The binder covers a patch of a DUF3224 domain-containing protein from Sphaerotilaceae where strands form a largely nonpolar floor of alanines and methionines, bordered by loops, a short helix and several charged side chains. All structures and binding outcomes here are computed, and none has been measured.

Target sequence: MSQAPHAGTAAPQRCSGAFKVSIQAPQMMPSPDGGPPQARRSLEKQYEGGLQGRSLGEMLAAGHPQQGEAAYVALESFQGTLQGRAGGFALAHLGLMHAGRQDLRIALVPGSGTGALQGITGELTLRIEGGVHHYELVYTLPAAVDATPH

The starting minibinder has three helices and 65 residues: MKKNEENQKKFQKLFRKYFKKLMKKKKKNGGDVSDEELAELYWEAFFEMMESPDFEEYMEEIKRQ

The predicted pose of the binder on its target:
């Protein structure tokens, strides 16, 4: 059966797994008089499953958390393997909360891929089930990058 | 808007659960809680709640409404 791709793009791939996170107590950050409070914290994750490895990152948050009116951003740098491919990438988080409703997006930072993961793009979602942090990564590696040994 | 107010009340109830737990722990370890420490506890409760199974269930509930 013919498999020649018309557009020359790789199909999206999926992987899943779990991670453990080391939670640091938040530190208050300065804010101008009359401005909403803000805080920061460091994070470290140990990924298992389709991703295997470690990430380090920082989170900033601002707003009125007791009211469900807040936002947070984070960057984390991952190093390890993705389904056996060695390399790294960065993730960017944007969480917006209004009236207690959260809208969270976690994206692979374009151009951040290293090693066998050069050119990776995608998004990650999170769920907590049974006290365990689960993720699903939907990602694409460019077909030319996949076809060329590094 | 009425659903936003109801969901915000549910959020605040869940937040208070985590905040009260942290406040009790803080008072057991001694002393009064300053305004600065209170602000830190608000953020700590927020993050602890956000990473909990309780919050995941809360989000699923509001999605079903």
């Amino acid at each position: 059966m013919s498999q020649a791709p018309h557009a020359g793009t790789a199909a999206p791939q999926r992987c899943s797994g779990a991670f453990k996170v080391s939670i640091q107590a938040p530190q208050m950050m300065p804010s101008p008089d009359g401005g909403p409070p803000q805080a920061r914290r460091s994070l470290e994750k140990q990924y298992e499953g389709g991703l295997q490895g470690r990430s380090l990152g920082e989170m900033l948050a601002a707003g009125h958390p007791q009211q469900g009116e807040a936002a947070y951003v984070a960057l984390e740098s991952f190093q390890g393997t993705l389904q056996g491919r060695a390399g790294g990438f960065a993730l960017a988080h944007l969480g917006l909360m209004h009236a207690g409703r959260q809208d969270l997006r976690i994206a692979l930072v374009p151009g951040s891929g290293t090693g066998a993961l050069q050119g990776i793009t995608g998004e990650l979602t999170l769920r907590i089930e049974g006290g365990v942090h689960h993720y699903e990564l939907v990602y694409t590696l460019p077909a030319a990058v996949d076809a060329t040994p590094h | 808007m009425k659903k936003n107010e109801e969901n915000q009340k549910k959020f605040q109830k869940l937040f208070r659960k985590y905040f009260k737990k942290l406040m009790k722990k803080k008072k057991k370890n001694g002393g009064d809680v300053s305004d600065e420490e209170l602000a830190e506890l608000y953020w700590e409760a927020f993050f602890e709640m956000m990473e909990s199974p309780d919050f995941e269930e809360y989000m699923e509930e509001i999605k079903r409404q």

Variant 1 is Q12N+Y58L+M59Y. Initially, Q12 grazes target Q66 and Q67, Y58 hydrogen-bonds to the backbone of target G100, and M59 rests on target Q102. Computed binding goes down. Y59 keeps its partner, N12 stays marginal and L58 loses contact, but the decline cannot be pinned on one replacement.

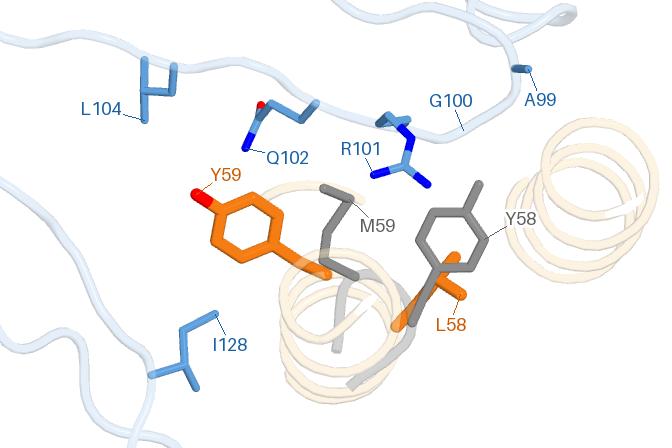
M59Y and Y58L near target G100 and Q102, with old side chains gray, new ones orange and target residues blue. Here and below, any dashes link polar atoms that lie close in one sampled model; the discussion ignores those that don't recur across predictions.

In Q8M+F15A+E60Q, the outgoing Q8 hydrogen-bonds to the target's Q67 backbone, F15 covers target P65 and Q66, and E60 skims target R127. The modelled interface deteriorates. Methionine cannot supply that hydrogen bond and alanine hardly reaches the target's helix, so both losses plausibly matter.

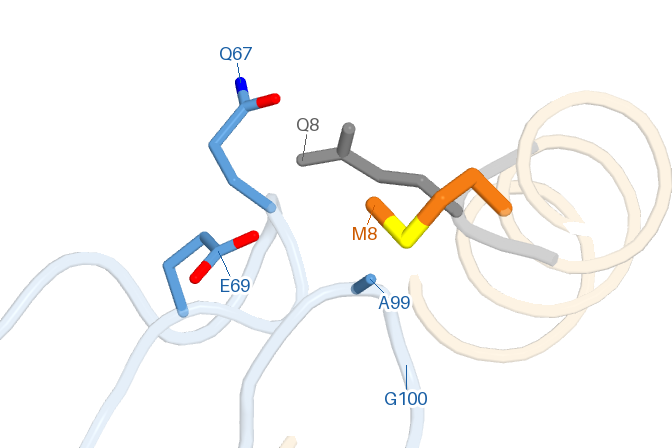
Q8M beside target Q67 and A99.

N4D+F47W+E56R changes N4 on target A99, F47 on target P26, R41, M59 and A61, and E56 on target I128. This is expected to be a weaker binder. W47 spreads further and R56 hydrogen-bonds to target G131 and H133, while binder M50 leaves target Y72. The larger ring may disturb neighboring packing.

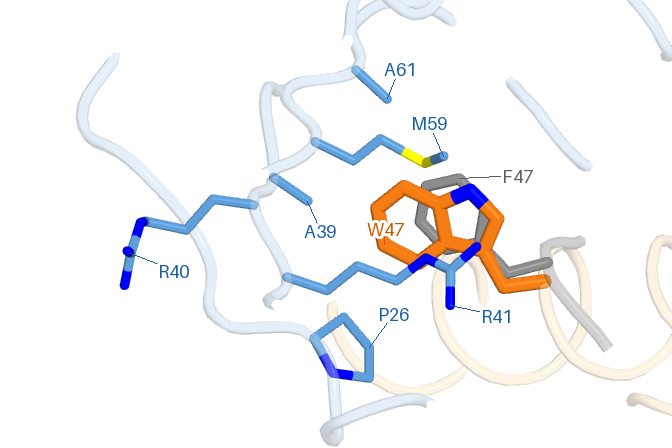
F47W among target P26, R41 and M59.

F15A+F55R+I62L replaces F15 on the target's helix, F55 on target M97 and Q102, and I62 on target R101. Computed binding drops. None of the new residues holds a contact and the binder shifts, suggesting that these nonpolar contacts help position it.

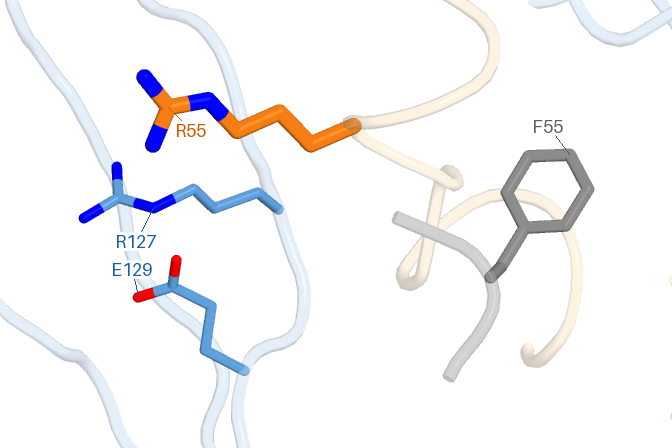
F55R near target R127 and E129, with the binders superimposed.

Next is F11Y+W43M+M59E. F11 lies against target Q67, G68, M97 and G100, W43 spans the floor around target A39, A61 and A62, and M59 meets target Q102. The modelled interface improves, making this the running best. Y11 adds a hydrogen bond to the target's P65 backbone, E59 adds one to target Q102, and flexible M43 still covers the alanines. Both polar pairing and easier packing could contribute.

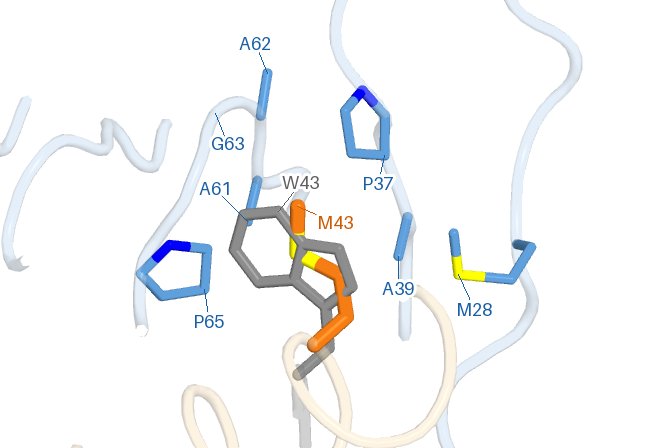
W43M over target A39, A61 and A62.

Y11W+M43Y+I62W enlarges Y11 at target P65, M43 on the floor and I62 at target R101. Computed binding goes down. W11 retains the backbone bond and Y43 adds others to target P37 and G63, but binder A39, F46 and F47 each lose some packing. Extra bulk may unseat helix 2.

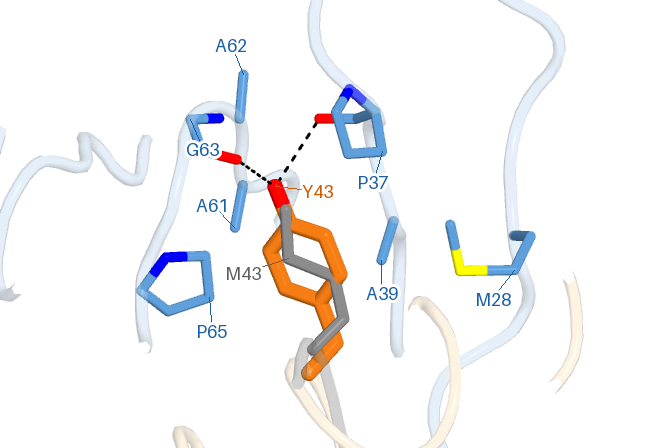
M43Y beside target P37 and G63.

Before Q8R+E40L+Y42R, Q8 bonds to target Q67, E40 touches target M28 and Y42 touches target Q66. The variant is expected to be a stronger binder and becomes the running best. R8 keeps the backbone bond and adds a salt bridge to target E69, L40 extends across target P26, Q27 and M28, and R42 keeps its partner. Charge pairing and a nonpolar match to the loop are likely reasons.

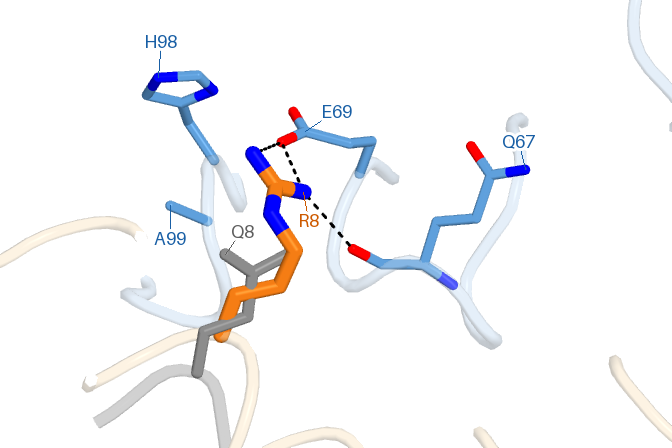
Q8R with target Q67 and E69.

Q12I+R42N+M43F alters Q12 and R42, respectively near and against target Q66, plus M43 on the floor. Computed binding is essentially unchanged, so the running best stays. F43 also reaches target M28 and Q38, while I12 and N42 change little. The floor apparently tolerates a phenyl ring here.

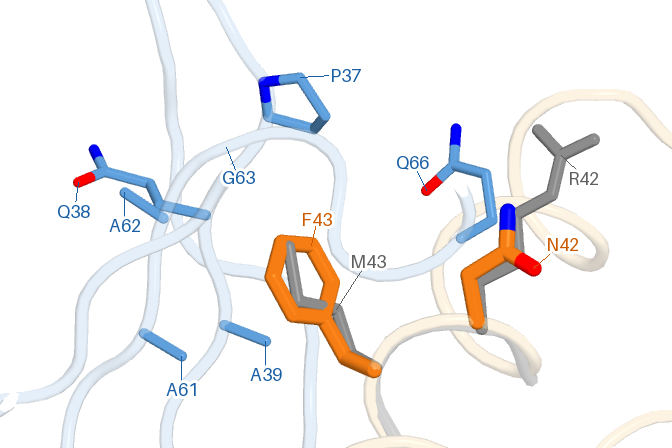
M43F and R42N near target A39, A61 and Q66.

With R8L+Q12H+S52Y, the residues exchanged are R8, paired with target Q67 and E69, and the peripheral Q12 and S52. The modelled interface deteriorates. H12 gains a bond to the target's Q66 backbone and Y52 stays marginal, but L8 forfeits both polar interactions, probably the greater effect.

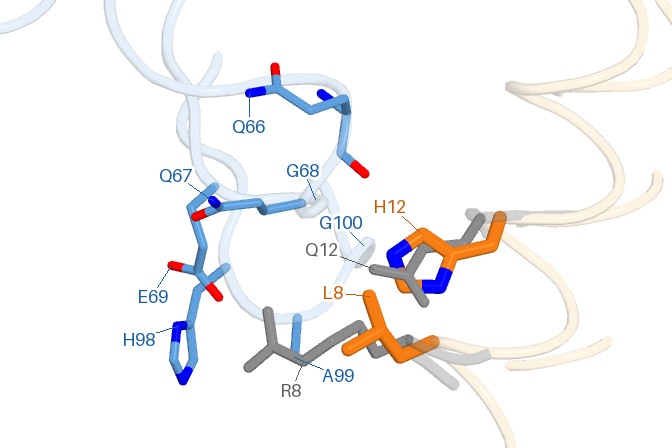
R8L and Q12H near target Q66, Q67 and E69.

Y11A+F46M+F47N replaces three rings: Y11 at target P65, F46 on target A61, P65, A70 and M97, and F47 around target M59. Computed binding falls sharply. The binder can no longer be placed reliably, so new contacts are unknown, though removing so much aromatic surface plausibly dismantles the interface's center.

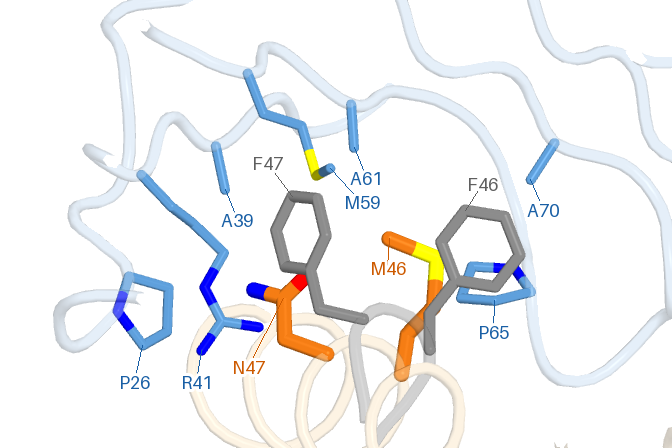
F46M and F47N with target M59, A61 and P65.

In F15E+F55H+E59T, F15 starts on target P65 and Q66, F55 on target M97, and E59 by now only brushes target Q102. A much weaker binder is expected. The new residues make little contact, the binder moves, and R8 and Y11 lose their polar bonds. Again, the phenylalanines look like positioning supports.

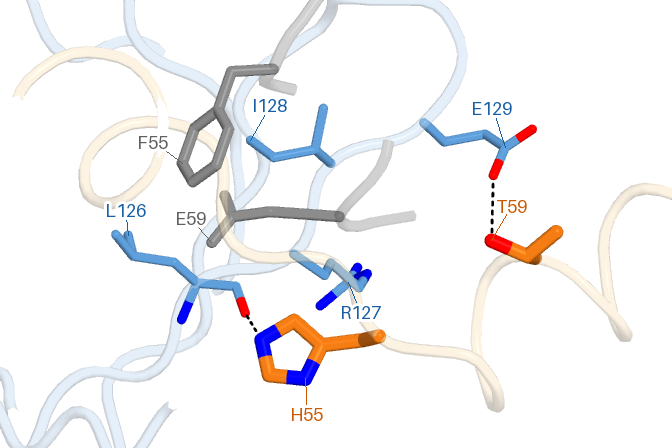
F55H and E59T near target R127 and I128, with the binders superimposed.

F47K+E51D+Q65V involves F47 on the floor, E51 in a salt bridge with target R41, and the binder's free terminal Q65. The modelled interface deteriorates badly, leaving no dependable placement. A likely culprit is lysine's charge, which suits neither the nonpolar floor nor the target's arginine.

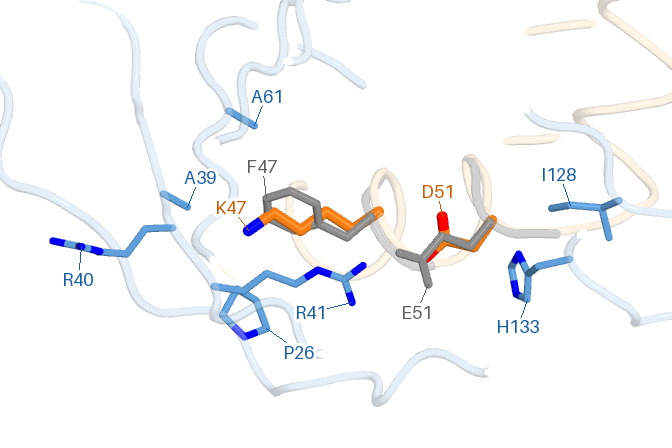
F47K and E51D near target R41 and A61, overlaid on the earlier design.

For N4E+F46M+Q65E, the prior contacts are N4 with target A99 and F46 with the floor, while Q65 has none. Computed binding declines. E4 gains a hydrogen bond to target H98, but M46 loses target A61 and M97, suggesting that methionine cannot match the ring's breadth.

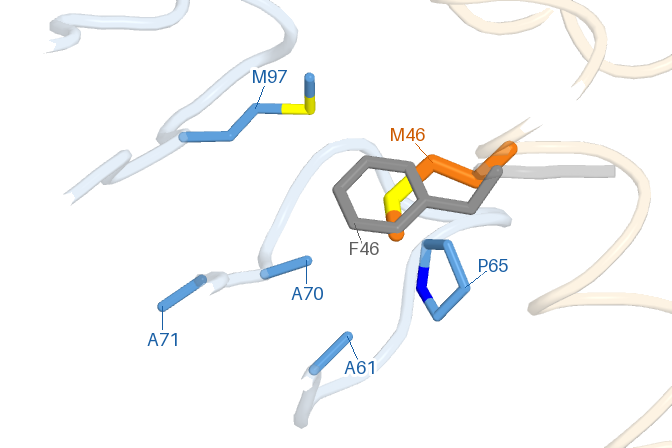
F46M among target A61, P65 and M97.

M43V+F46P+F47H swaps three helix 2 residues that converge on target A61. The result is expected to be a weaker binder. None of the new side chains reaches that alanine, and proline may also distort the helix.

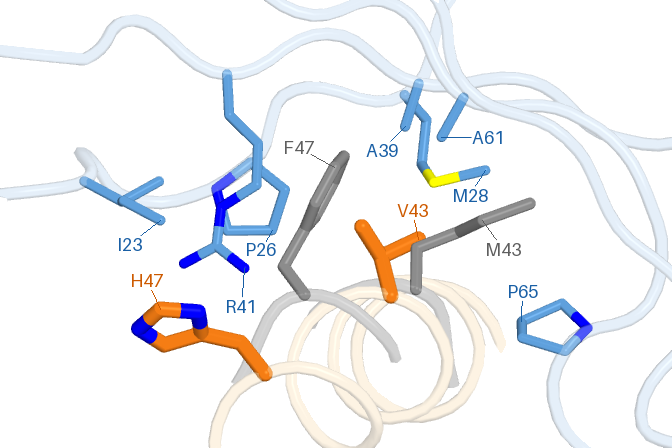
M43V and F47H near target I23, A39 and A61.

E44S+F47V+E59F changes E44 on target P26, F47 on the floor and E59 near target Q102. Computed binding goes down steeply. S44 and F59 make only glancing contact, and V47 retains just target R41. Valine is probably too short to reach the floor.

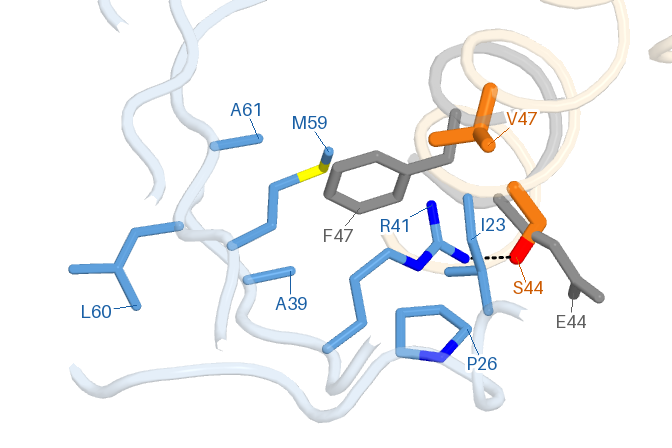
F47V and E44S near target P26, R41 and M59.

In A39E+E44D+Q65E, binder A39 originally grazes target M28, E44 touches target P26 and Q65 is free. The modelled interface holds about level, and the replacements are not kept. E39 settles against target M28 and P37, D44 keeps its contact and E65 stays free. These edge positions seem to accept acids.

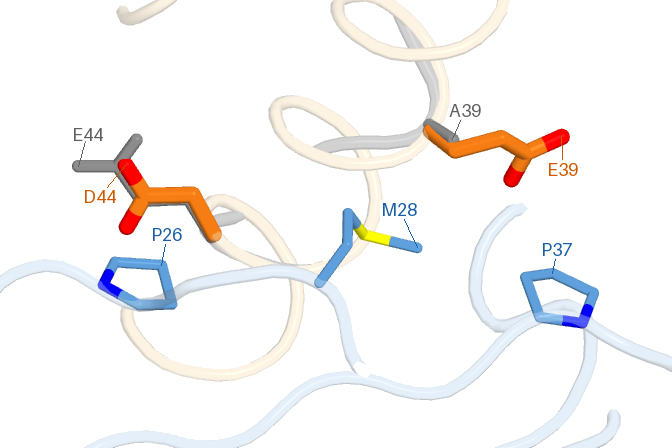
A39E and E44D beside target P26, M28 and P37.

F15Y+S52L+Y58V replaces F15 on the target's helix, S52 near target I128 and Y58 on target G100. Computed binding goes far down. No reliable bound arrangement emerges, so contacts cannot explain the loss.

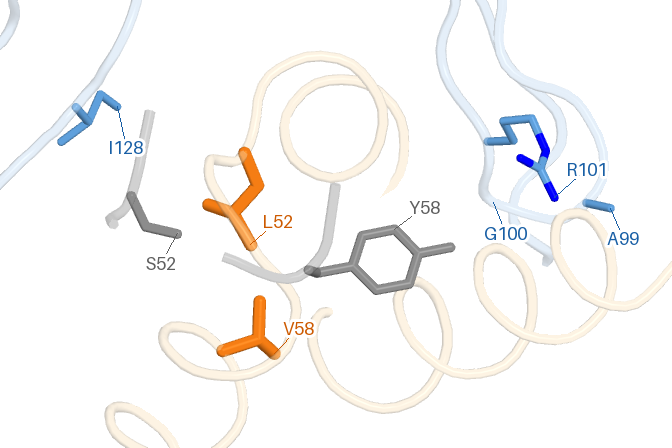
Y58V and S52L near target G100 and I128, overlaid on the earlier design.

M50L+E51D+Y58M changes M50 on target Y72, E51 paired with target R41, and Y58 bonded to target G100. The modelled interface improves, and all three replacements are kept. L50 and D51 preserve their interactions, while M58 gives up the hydrogen bond, which is evidently dispensable here. Elsewhere, Q12 bonds to the target's Q66 backbone, F47 reaches target R40 and E59 meets target R101. More compact side chains may let the binder settle closer.

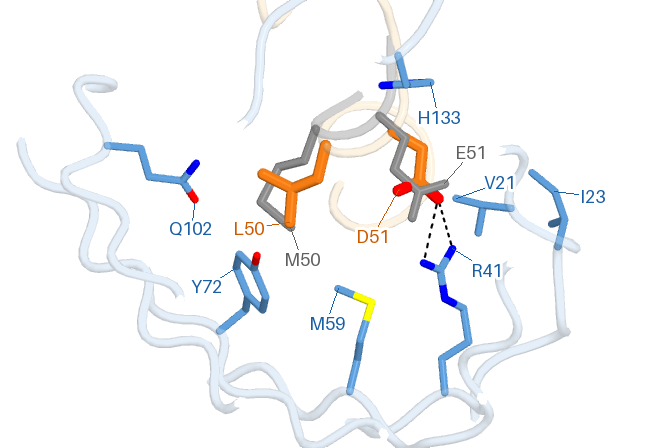
E51D and M50L with target R41 and Y72.

The overall best carries Q8R+F11Y+E40L+Y42R+W43M+M50L+E51D+Y58M+M59E. Its interface is confidently predicted, and it is expected to be a much stronger binder than the start.

Final sequence: MKKNEENRKKYQKLFRKYFKKLMKKKKKNGGDVSDEELALLRMEAFFEMLDSPDFEEMEEEIKRQ

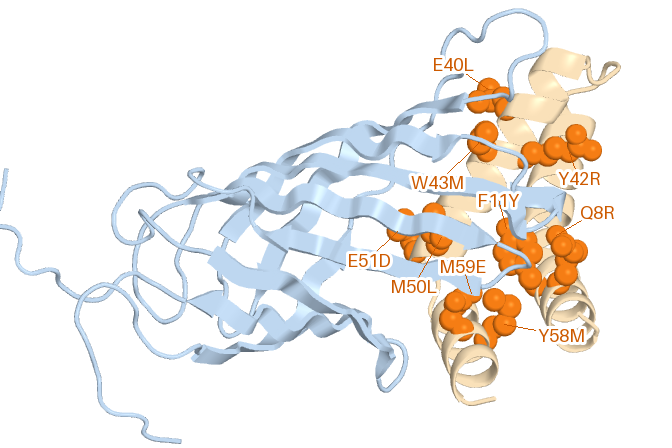
The final complex, with the target pale blue, the binder pale orange and side chains that differ from the start as orange spheres.

Against this target, the predictions favor a nonpolar center on binder helix 2: phenylalanines at 46 and 47, methionine or possibly phenylalanine at 43, and leucines at 40 and 50. Binder F15 and F55 appear to brace it from the other helices. Around that center, the favored polar partners are binder R8 for target Q67 and E69, Y11 for the target's P65 backbone, an acid at 51 for target R41, and E59 for target Q102.

Because replacements come in groups, each individual preference is an inference. Still, the predictions argue against shrinking, charging or enlarging binder F47, removing the rings at 11, 15, 46 or 55, and making position 8 nonpolar. They also discourage adding bulk or hydrogen bonds at the expense of packing on the floor.